Fitting a nanobody to a formamidopyrimidine-DNA glycosylase domain

The surface this nanobody covers is part helix and part strand, with charged side chains lying beside small polar and greasy ones. It belongs to the target, an Actinomycetes protein containing a formamidopyrimidine-DNA glycosylase catalytic domain. All structures and binding effects described here are computed, and none is measured.

The target sequence: MAELQSTREILSILERTVGESIQQVQILGINSLKSVSPSPQDLAGSTITNVTASARVVRIDLDRFFATIDLQRTGRLIWRETAEPAQIGHSSLPTVRVLLGSGSAVDFAEPAKTKRISVVLGVS

The starting binder: QVQLVESGGGLVQAEGSLRLSCLVSGDGFSSNSMGWYRQAPGKQREFVARILADGTTVYADSVRGRFTISKDNSKKTLYLQMGSLQPEDTAVYYCRLFSLESYWGQGTQVTVSS

Predicted complex (target, then binder):
Amino acid sequence: MAELQSTREILSILERTVGESIQQVQILGINSLKSVSPSPQDLAGSTITNVTASARVVRIDLDRFFATIDLQRTGRLIWRETAEPAQIGHSSLPTVRVLLGSGSAVDFAEPAKTKRISVVLGVS
Amino acid sequence: QVQLVESGGGLVQAEGSLRLSCLVSGDGFSSNSMGWYRQAPGKQREFVARILADGTTVYADSVRGRFTISKDNSKKTLYLQMGSLQPEDTAVYYCRLFSLESYWGQGTQVTVSS
């Protein structure tokens, strides 16, 4: 049984994204996105300027936008040095992928098929 | 308690150089990532550079090739070597330690004259 990531472990992964630009935000969980505007596509090209974490909730600040992602009980972050394309039908698909201009990514993954991670996008 | 004190700011001519220092008191220097941010009058604080605990660095596009972030674990000091300075680099520069509490310095003024 995998142990939950501590808040410090979550933050250490997120810190790798500071200074990187977003190539694409993919929200693959059907009900994960809880906000309407901005869209995930609007975040493309933005630079990540700051990251914070409190308990199981992370915040990613961009130039003009922010993302708040609640990992819920079982969500975890996975750093992908070189992101492989997501394949439809594979059980290892993340709930959220933040793909960076470098080709690296942060995956937000859950073990269950029902995805509970929630994402709120907003304007700073 | 962690405290961060920036120094090394000042007035410099365009194309000049400065080195900023950030002395960290307290625990966590070697085990945490650190960064530099800046804020020009009337603008939002913006990212300049960061260095991870493993030494990996990233720079904002506007400073890449001109600025170098580094640290000295024995002196608990973070550095920003700034070269080829331009008037648009004028700002208050802030040192940051990435931890759950997020620690910031009070800032040091850099002014680049033409």
């Amino acid at each position: 049984m995998a142990e939950l990531q501590s808040t410090r472990e979550i933050l250490s992964i997120l810190e790798r994204t500071v200074g990187e630009s977003i190539q694409q935000v993919q929200i693959l969980g059907i009900n994960s996105l809880k906000s309407v505007s901005p869209s995930p596509q609007d975040l493309a090209g933005s630079t990540i300027t700051n990251v914070t974490a409190s308990a199981r909730v992370v915040r990613i600040d961009l130039d003009r936008f922010f993302a708040t992602i609640d990992l819920q009980r079982t969500g975890r972050l996975i750093w992908r040095e070189t992101a492989e394309p997501a394949q439809i039908g594979h059980s290892s698909l993340p709930t959220v992928r933040v793909l960076l201009g470098s080709g690296s990514a942060v995956d937000f993954a859950e073990p269950a098929k029902t995805k509970r991670i929630s994402v709120v996008l907003g304007v700073s | 308690q962690v405290q961060l004190v920036e120094s090394g700011g000042g007035l410099v001519q365009a194309e000049g150089s400065l080195r900023l220092s950030c002395l960290v008191s307290g625990d966590g220097f070697s085990s945490n990532s650190m960064g530099w941010y800046r804020q020009a009058p009337g603008k939002q604080r913006e990212f300049v550079a960061r260095i991870l605990a493993d030494g990996t660095t990233v720079y904002a596009d506007s400073v890449r090739g001109r600025f170098t972030i580094s640290k000295d674990n024995s002196k608990k000091t973070l550095y920003l070597q700034m070269g080829s300075l331009q008037p648009e680099d004028t700002a208050v520069y802030y040192c940051r330690l990435f931890s759950l509490e997020s620690y910031w310095g009070q800032g040091t003024q850099v002014t680049v004259s033409s």

Numbering runs sequentially along each chain, with no antibody scheme. The target's patch includes helical Thr7, Leu11, Glu15 and Arg16, a loop residue, Val18, and strand residues such as Gly19, Thr49 and Asn50. The binder meets it with its framework and its three variable loops, CDR1 to CDR3. Each step edits the working design, the best so far, and is judged against it.

We begin in the binder's CDR3 with L100I and S102N. Leu100 rests against the target's Thr7, and Ser102 grazes its Thr52. Does this pair cost us anything in binding? Yes, the predicted loss is large, and the variant has no reliable placement on the target. One edit moves a side chain's branch point and the other adds an amide, but this step cannot tell their effects apart. We keep neither.

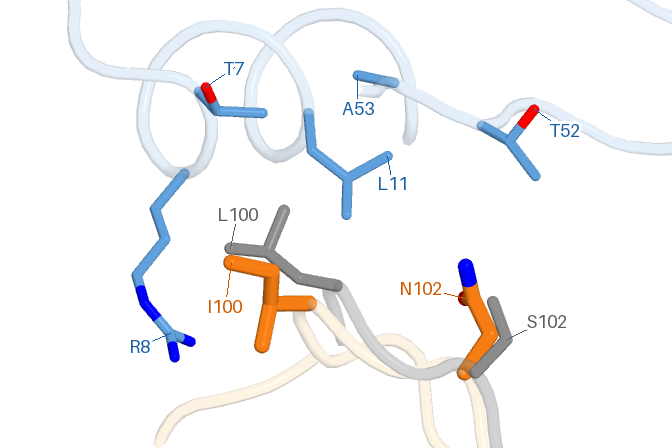
L100I and S102N laid onto the earlier pose near the target's Thr7, Leu11 and Thr52, with old side chains gray, new ones orange and target residues blue. Only one of the repeated predictions is pictured each time, with dashes for its possible hydrogen bonds; the discussion ignores those that don't recur across predictions.

Next come S33N in CDR1 and V58I in CDR2. The binder's Ser33 hydrogen-bonds to the target's Glu15, while Val58 lies against the target's Gly19. Does the binder become less sticky with these edits? Yes, it is predicted to be far less sticky, with no convincing bound arrangement. Both side chains grow, so crowding is plausible at either site. The working design stays as it is.

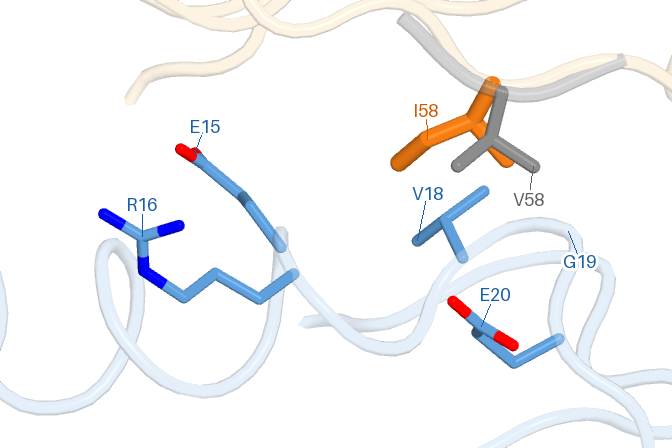
V58I laid onto the earlier pose, with the target's Val18, Gly19 and Glu20.

Now take V58A alone, which trims the binder's valine facing the target's Gly19. What is the verdict? Highly beneficial, by prediction, and Ala58 enters the working design. It only brushes the target's Val18 and Gly19, so added contact is not the explanation. Glycine has no side chain, which leaves the target's backbone exposed here, and a smaller neighbour may let the rest of the binder settle more comfortably.

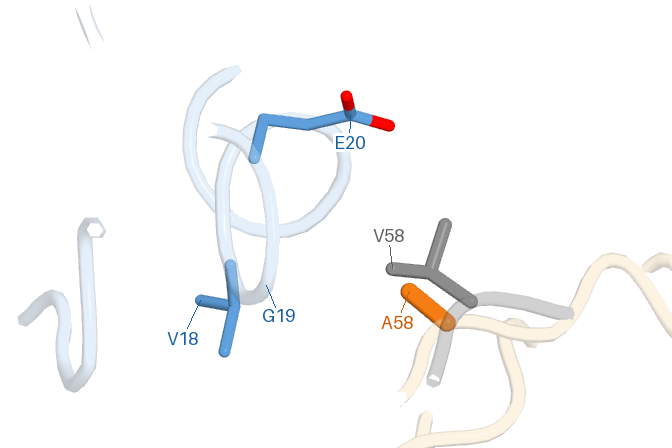
V58A beside the target's Val18, Gly19 and Glu20.

N32S changes a CDR1 asparagine that has no lasting contact with the target. Would you keep it or drop it? Either would do, since predicted binding hardly shifts. Ser32 makes no lasting contact either, so this exchange of polar side chains probably goes unnoticed by the target. The working design retains Asn32.

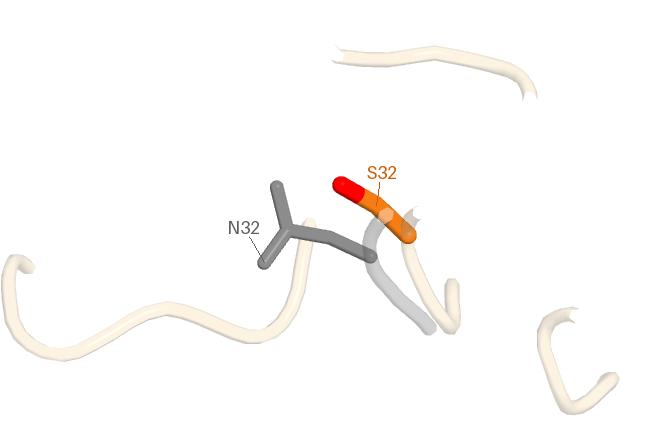
N32S, with no target residue close enough to be drawn.

Suppose S33R were present, replacing the binder's serine that hydrogen-bonds to the target's Glu15. Would this be a poorer binder? Yes, a much poorer one in the prediction, with no dependable position on the target. Arginine opposite glutamate sounds like a salt bridge, but opposite charges need room to meet. A site within reach of a serine is probably too shallow for so long a side chain. Ser33 stays.

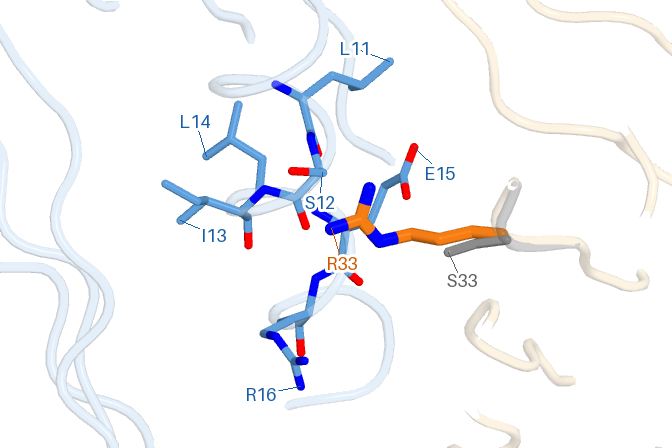
S33R laid onto the earlier pose, with the target's Leu11, Glu15 and Arg16.

In CDR2, the binder's Arg50 hydrogen-bonds to the backbone of the target's Arg16 and Val18 and also leans on Val18. Does R50W cost us binding? Yes, a great deal of predicted binding is lost, and the complex becomes uncertain. Arginine carries several hydrogen-bond donors at the end of a flexible stalk, well suited to backbone carbonyls. Tryptophan's rigid ring likely cannot reproduce that reach, so we leave Arg50 in place.

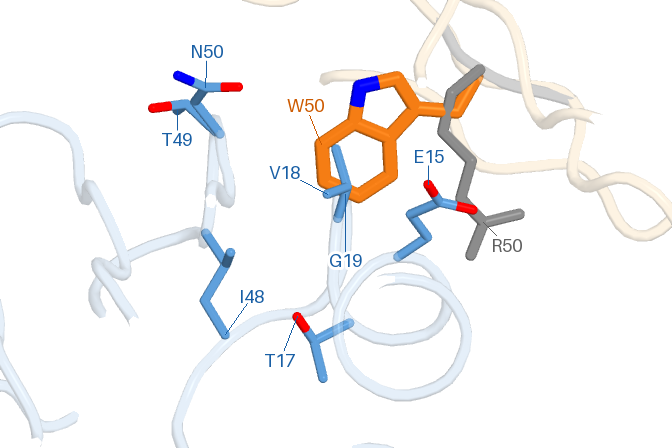
R50W laid onto the earlier pose, with the target's Glu15, Val18, Gly19 and Thr49.

Back in CDR3, consider F98S with S99A. The binder's Phe98 lies over the target's Glu15 and Val18, and Ser99 just reaches its Leu11. Does the pair make the binder less sticky? Yes, predicted binding is plainly weaker, and we set both edits aside. Ser98 touches and hydrogen-bonds to Glu15 but loses Val18, while Ala99 still only skims Leu11. Elsewhere, the binder's Ser33 nestles against Glu15 and its Arg96 gains a hydrogen bond to the target's Val51 backbone. These gains apparently fail to repay the lost ring, though S99A may share the blame.

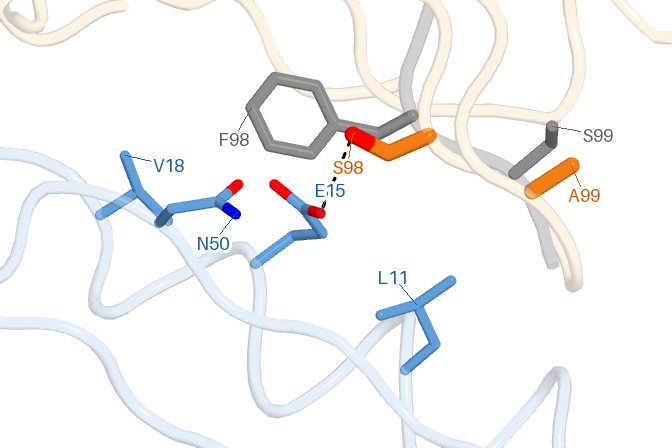
F98S and S99A with the target's Leu11, Glu15, Val18 and Asn50.

S33T adds a methyl group to the binder's serine that hydrogen-bonds to the target's Glu15. What is the verdict here? Beneficial, with a clear predicted gain, and Thr33 joins Ala58 in the working design. Threonine keeps the hydrogen bond and also presses against Glu15. The likely lesson is that this site has room for a little more carbon while the hydroxyl stays close to the backbone.

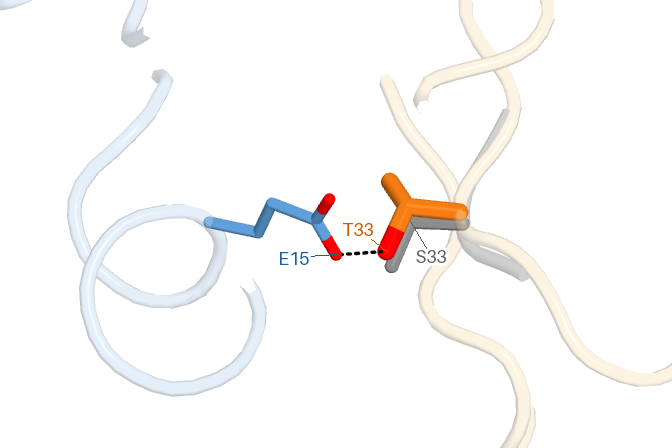
S33T beside the target's Glu15.

F98H exchanges one ring for another in CDR3, where the binder's Phe98 now rests mainly on the target's Glu15. Would you keep this variant or drop it? Drop it, because predicted binding suffers badly. His98 makes only glancing contact with the target's Glu15 and Asn50. Its smaller, more polar ring probably covers this spot less well. The contacts do not explain why the loss exceeds that of the serine-containing pair.

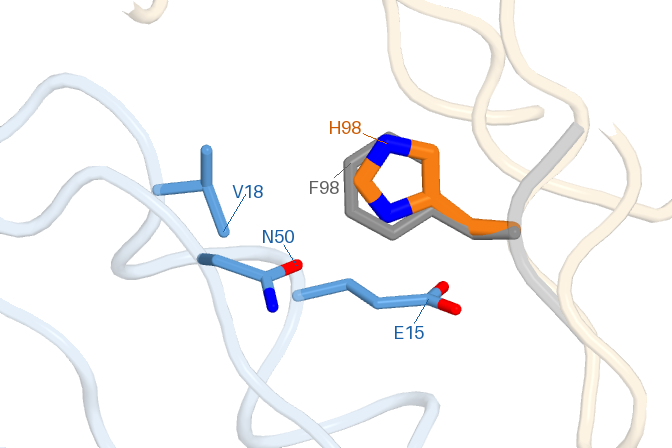
F98H with the target's Glu15, Val18 and Asn50.

Suppose we make L52F and R96A together. The binder's Leu52, in CDR2, sits against the target's Glu15 and Arg16, and its Arg96, in CDR3, hydrogen-bonds to the target's Asn50. Would the binder be poorer? Yes, it is predicted to be far poorer, and neither edit is kept. It adopts a different pose, with Phe52 against the target's Glu81 and Ala96 making no consistent contact. Added bulk, a lost hydrogen bond or both could have dislodged it.

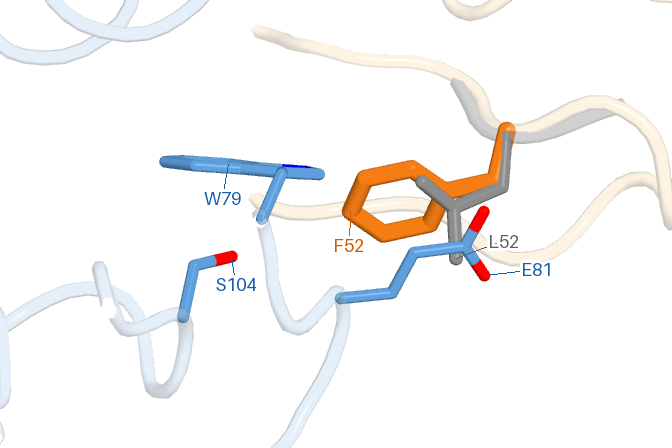
L52F with the old binder laid onto the new pose, near the target's Trp79, Glu81 and Ser104.

What about L52F by itself, replacing the leucine against the target's Glu15 and Arg16 while the binder keeps Arg96? Does that cost us anything? Yes, the predicted loss is again large, and no trustworthy placement emerges. This edit is therefore enough to do the damage. Leucine can fit along the carbon stems of charged side chains, where a longer, flat ring may not. Leu52 remains.

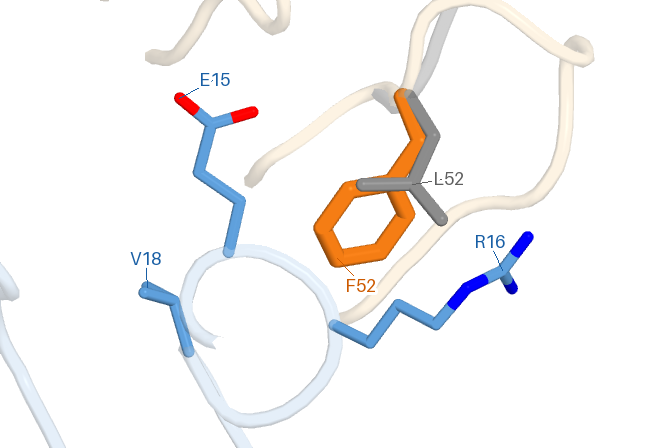
L52F laid onto the earlier pose, with the target's Glu15, Arg16 and Val18.

T33W puts tryptophan where the binder's threonine both touches and hydrogen-bonds to the target's Glu15. Does the binder become less sticky? Yes, much less by prediction, and its position on the target is unresolved. The hydroxyl is gone and the ring probably overfills the space, as arginine seemed to. We stay with Thr33.

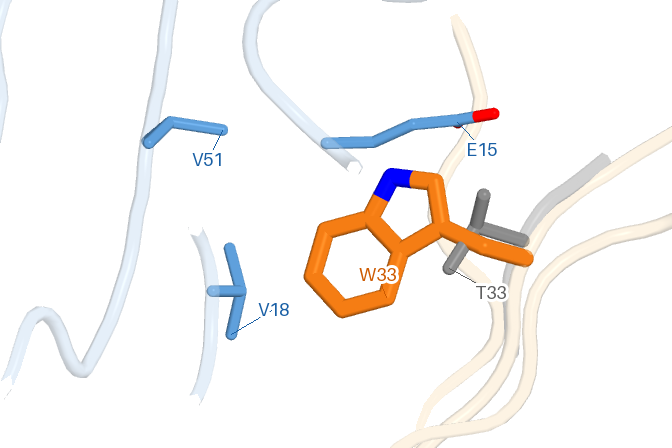
T33W with the target's Glu15, Val18 and Val51.

F98W brings tryptophan to CDR3, in place of the binder's phenylalanine resting on the target's Glu15. What is your verdict? Neutral, as predicted binding is about the same. Trp98 covers the target's Glu15 and Val18 and hydrogen-bonds to the backbone of its Val51. Together with the serine and histidine variants, this suggests that a large, mostly nonpolar ring is what counts. The extra bond brings no evident gain, so Phe98 stays.

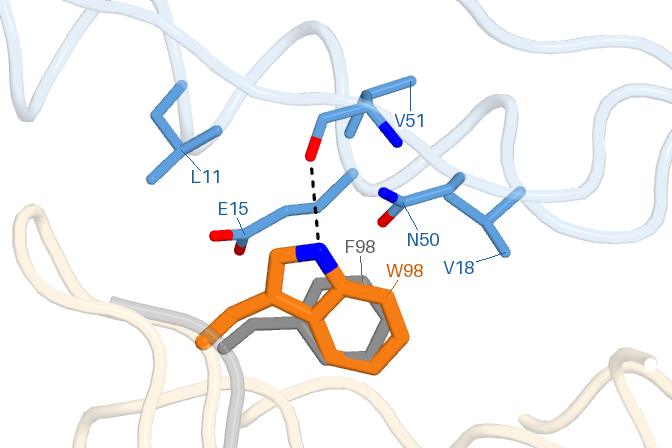
F98W with the target's Leu11, Glu15, Val18 and Val51.

Now pair N32S in CDR1 with S102Q in CDR3. In the current working design, Asn32 grazes the target's Arg8 and Ser102 has no persistent contact. Would you keep the pair or drop it? Keep it, for predicted binding clearly improves, and both edits go forward. Ser32 makes no lasting contact, Gln102 lightly touches the target's Thr52, and the binder's Leu100 gains contact with the target's Leu11. CDR3 may be seated a little better. The earlier neutral result for N32S points toward glutamine, but that design lacked Thr33, so the credit stays with the pair.

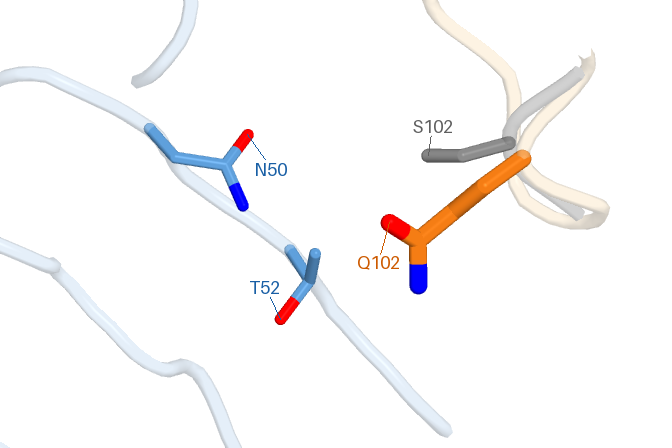
S102Q with the target's Asn50 and Thr52.

Suppose R96H were present, changing the binder's arginine that hydrogen-bonds to the target's Asn50. Would it make a poorer binder? Yes, the prediction is far worse and offers no credible bound arrangement. Histidine can form hydrogen bonds, but it is shorter and usually uncharged, and probably cannot bridge the same gap. We retain Arg96.

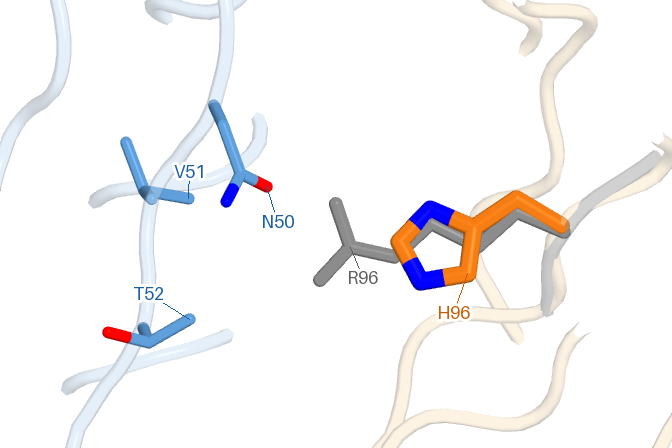
R96H laid onto the earlier pose, with the target's Asn50, Val51 and Thr52.

Consider L100I alone, now that the binder's Leu100 lies against both Thr7 and Leu11 of the target. Does it cost us anything? No, predicted binding holds about level, and the working design keeps leucine. Ile100 retains Thr7 but loses its close contact with Leu11, so either greasy shape seems adequate. This casts suspicion on S102N in the opening step, although the binder has changed since then.

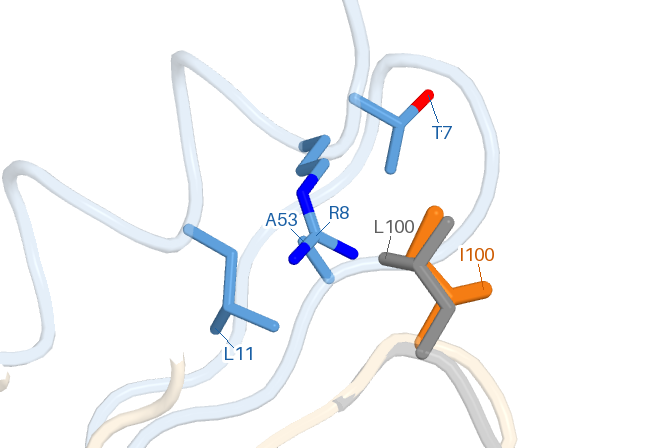
L100I with the target's Thr7, Arg8, Leu11 and Ala53.

The best design overall carries N32S, S33T, V58A and S102Q. It is predicted to bind far better than the starting binder, through a confidently modelled interface.

Its sequence: QVQLVESGGGLVQAEGSLRLSCLVSGDGFSSSTMGWYRQAPGKQREFVARILADGTTAYADSVRGRFTISKDNSKKTLYLQMGSLQPEDTAVYYCRLFSLEQYWGQGTQVTVSS

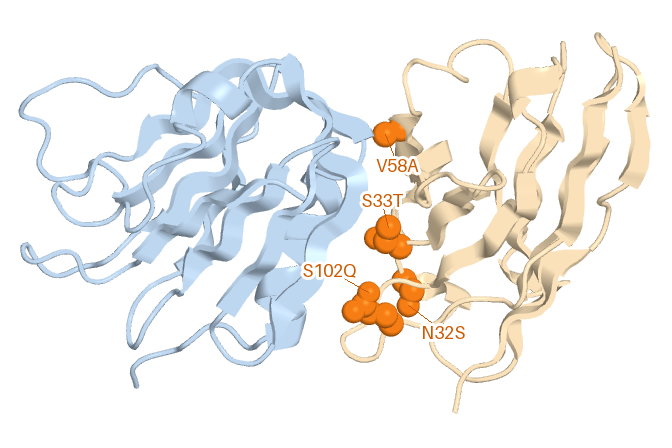
The whole final complex, with the target pale blue, the binder pale orange and side chains that differ from the start as orange spheres.

What does this target want from a binder? The predictions favor a close fit around its Glu15, with a small hydroxyl side chain at binder position 33, preferably threonine, leucine at 52, and phenylalanine or tryptophan at 98. They favor arginine at binder position 50, which in the final model bonds to the backbone of the target's Arg16 and Val18 and forms a salt bridge with its Glu20, and arginine at 96 to reach its Asn50.

Facing the target's Gly19, alanine is preferred to valine at binder position 58. By the target's Thr7, leucine or isoleucine serves at 100, and the binder's Ser32 and Gln102 are favored as a pair. In the binder's framework, Tyr37 bonds to the target's Thr49 backbone and Phe47 covers its Val18, Gly19 and Thr49, though no step tests either.

The predictions argue against long or bulky side chains at binder position 33, phenylalanine at 52, a small or polar residue at 98, and trading Arg50 for tryptophan or Arg96 for histidine. On this surface they favor modest adjustments of size that leave the existing hydrogen bonds intact.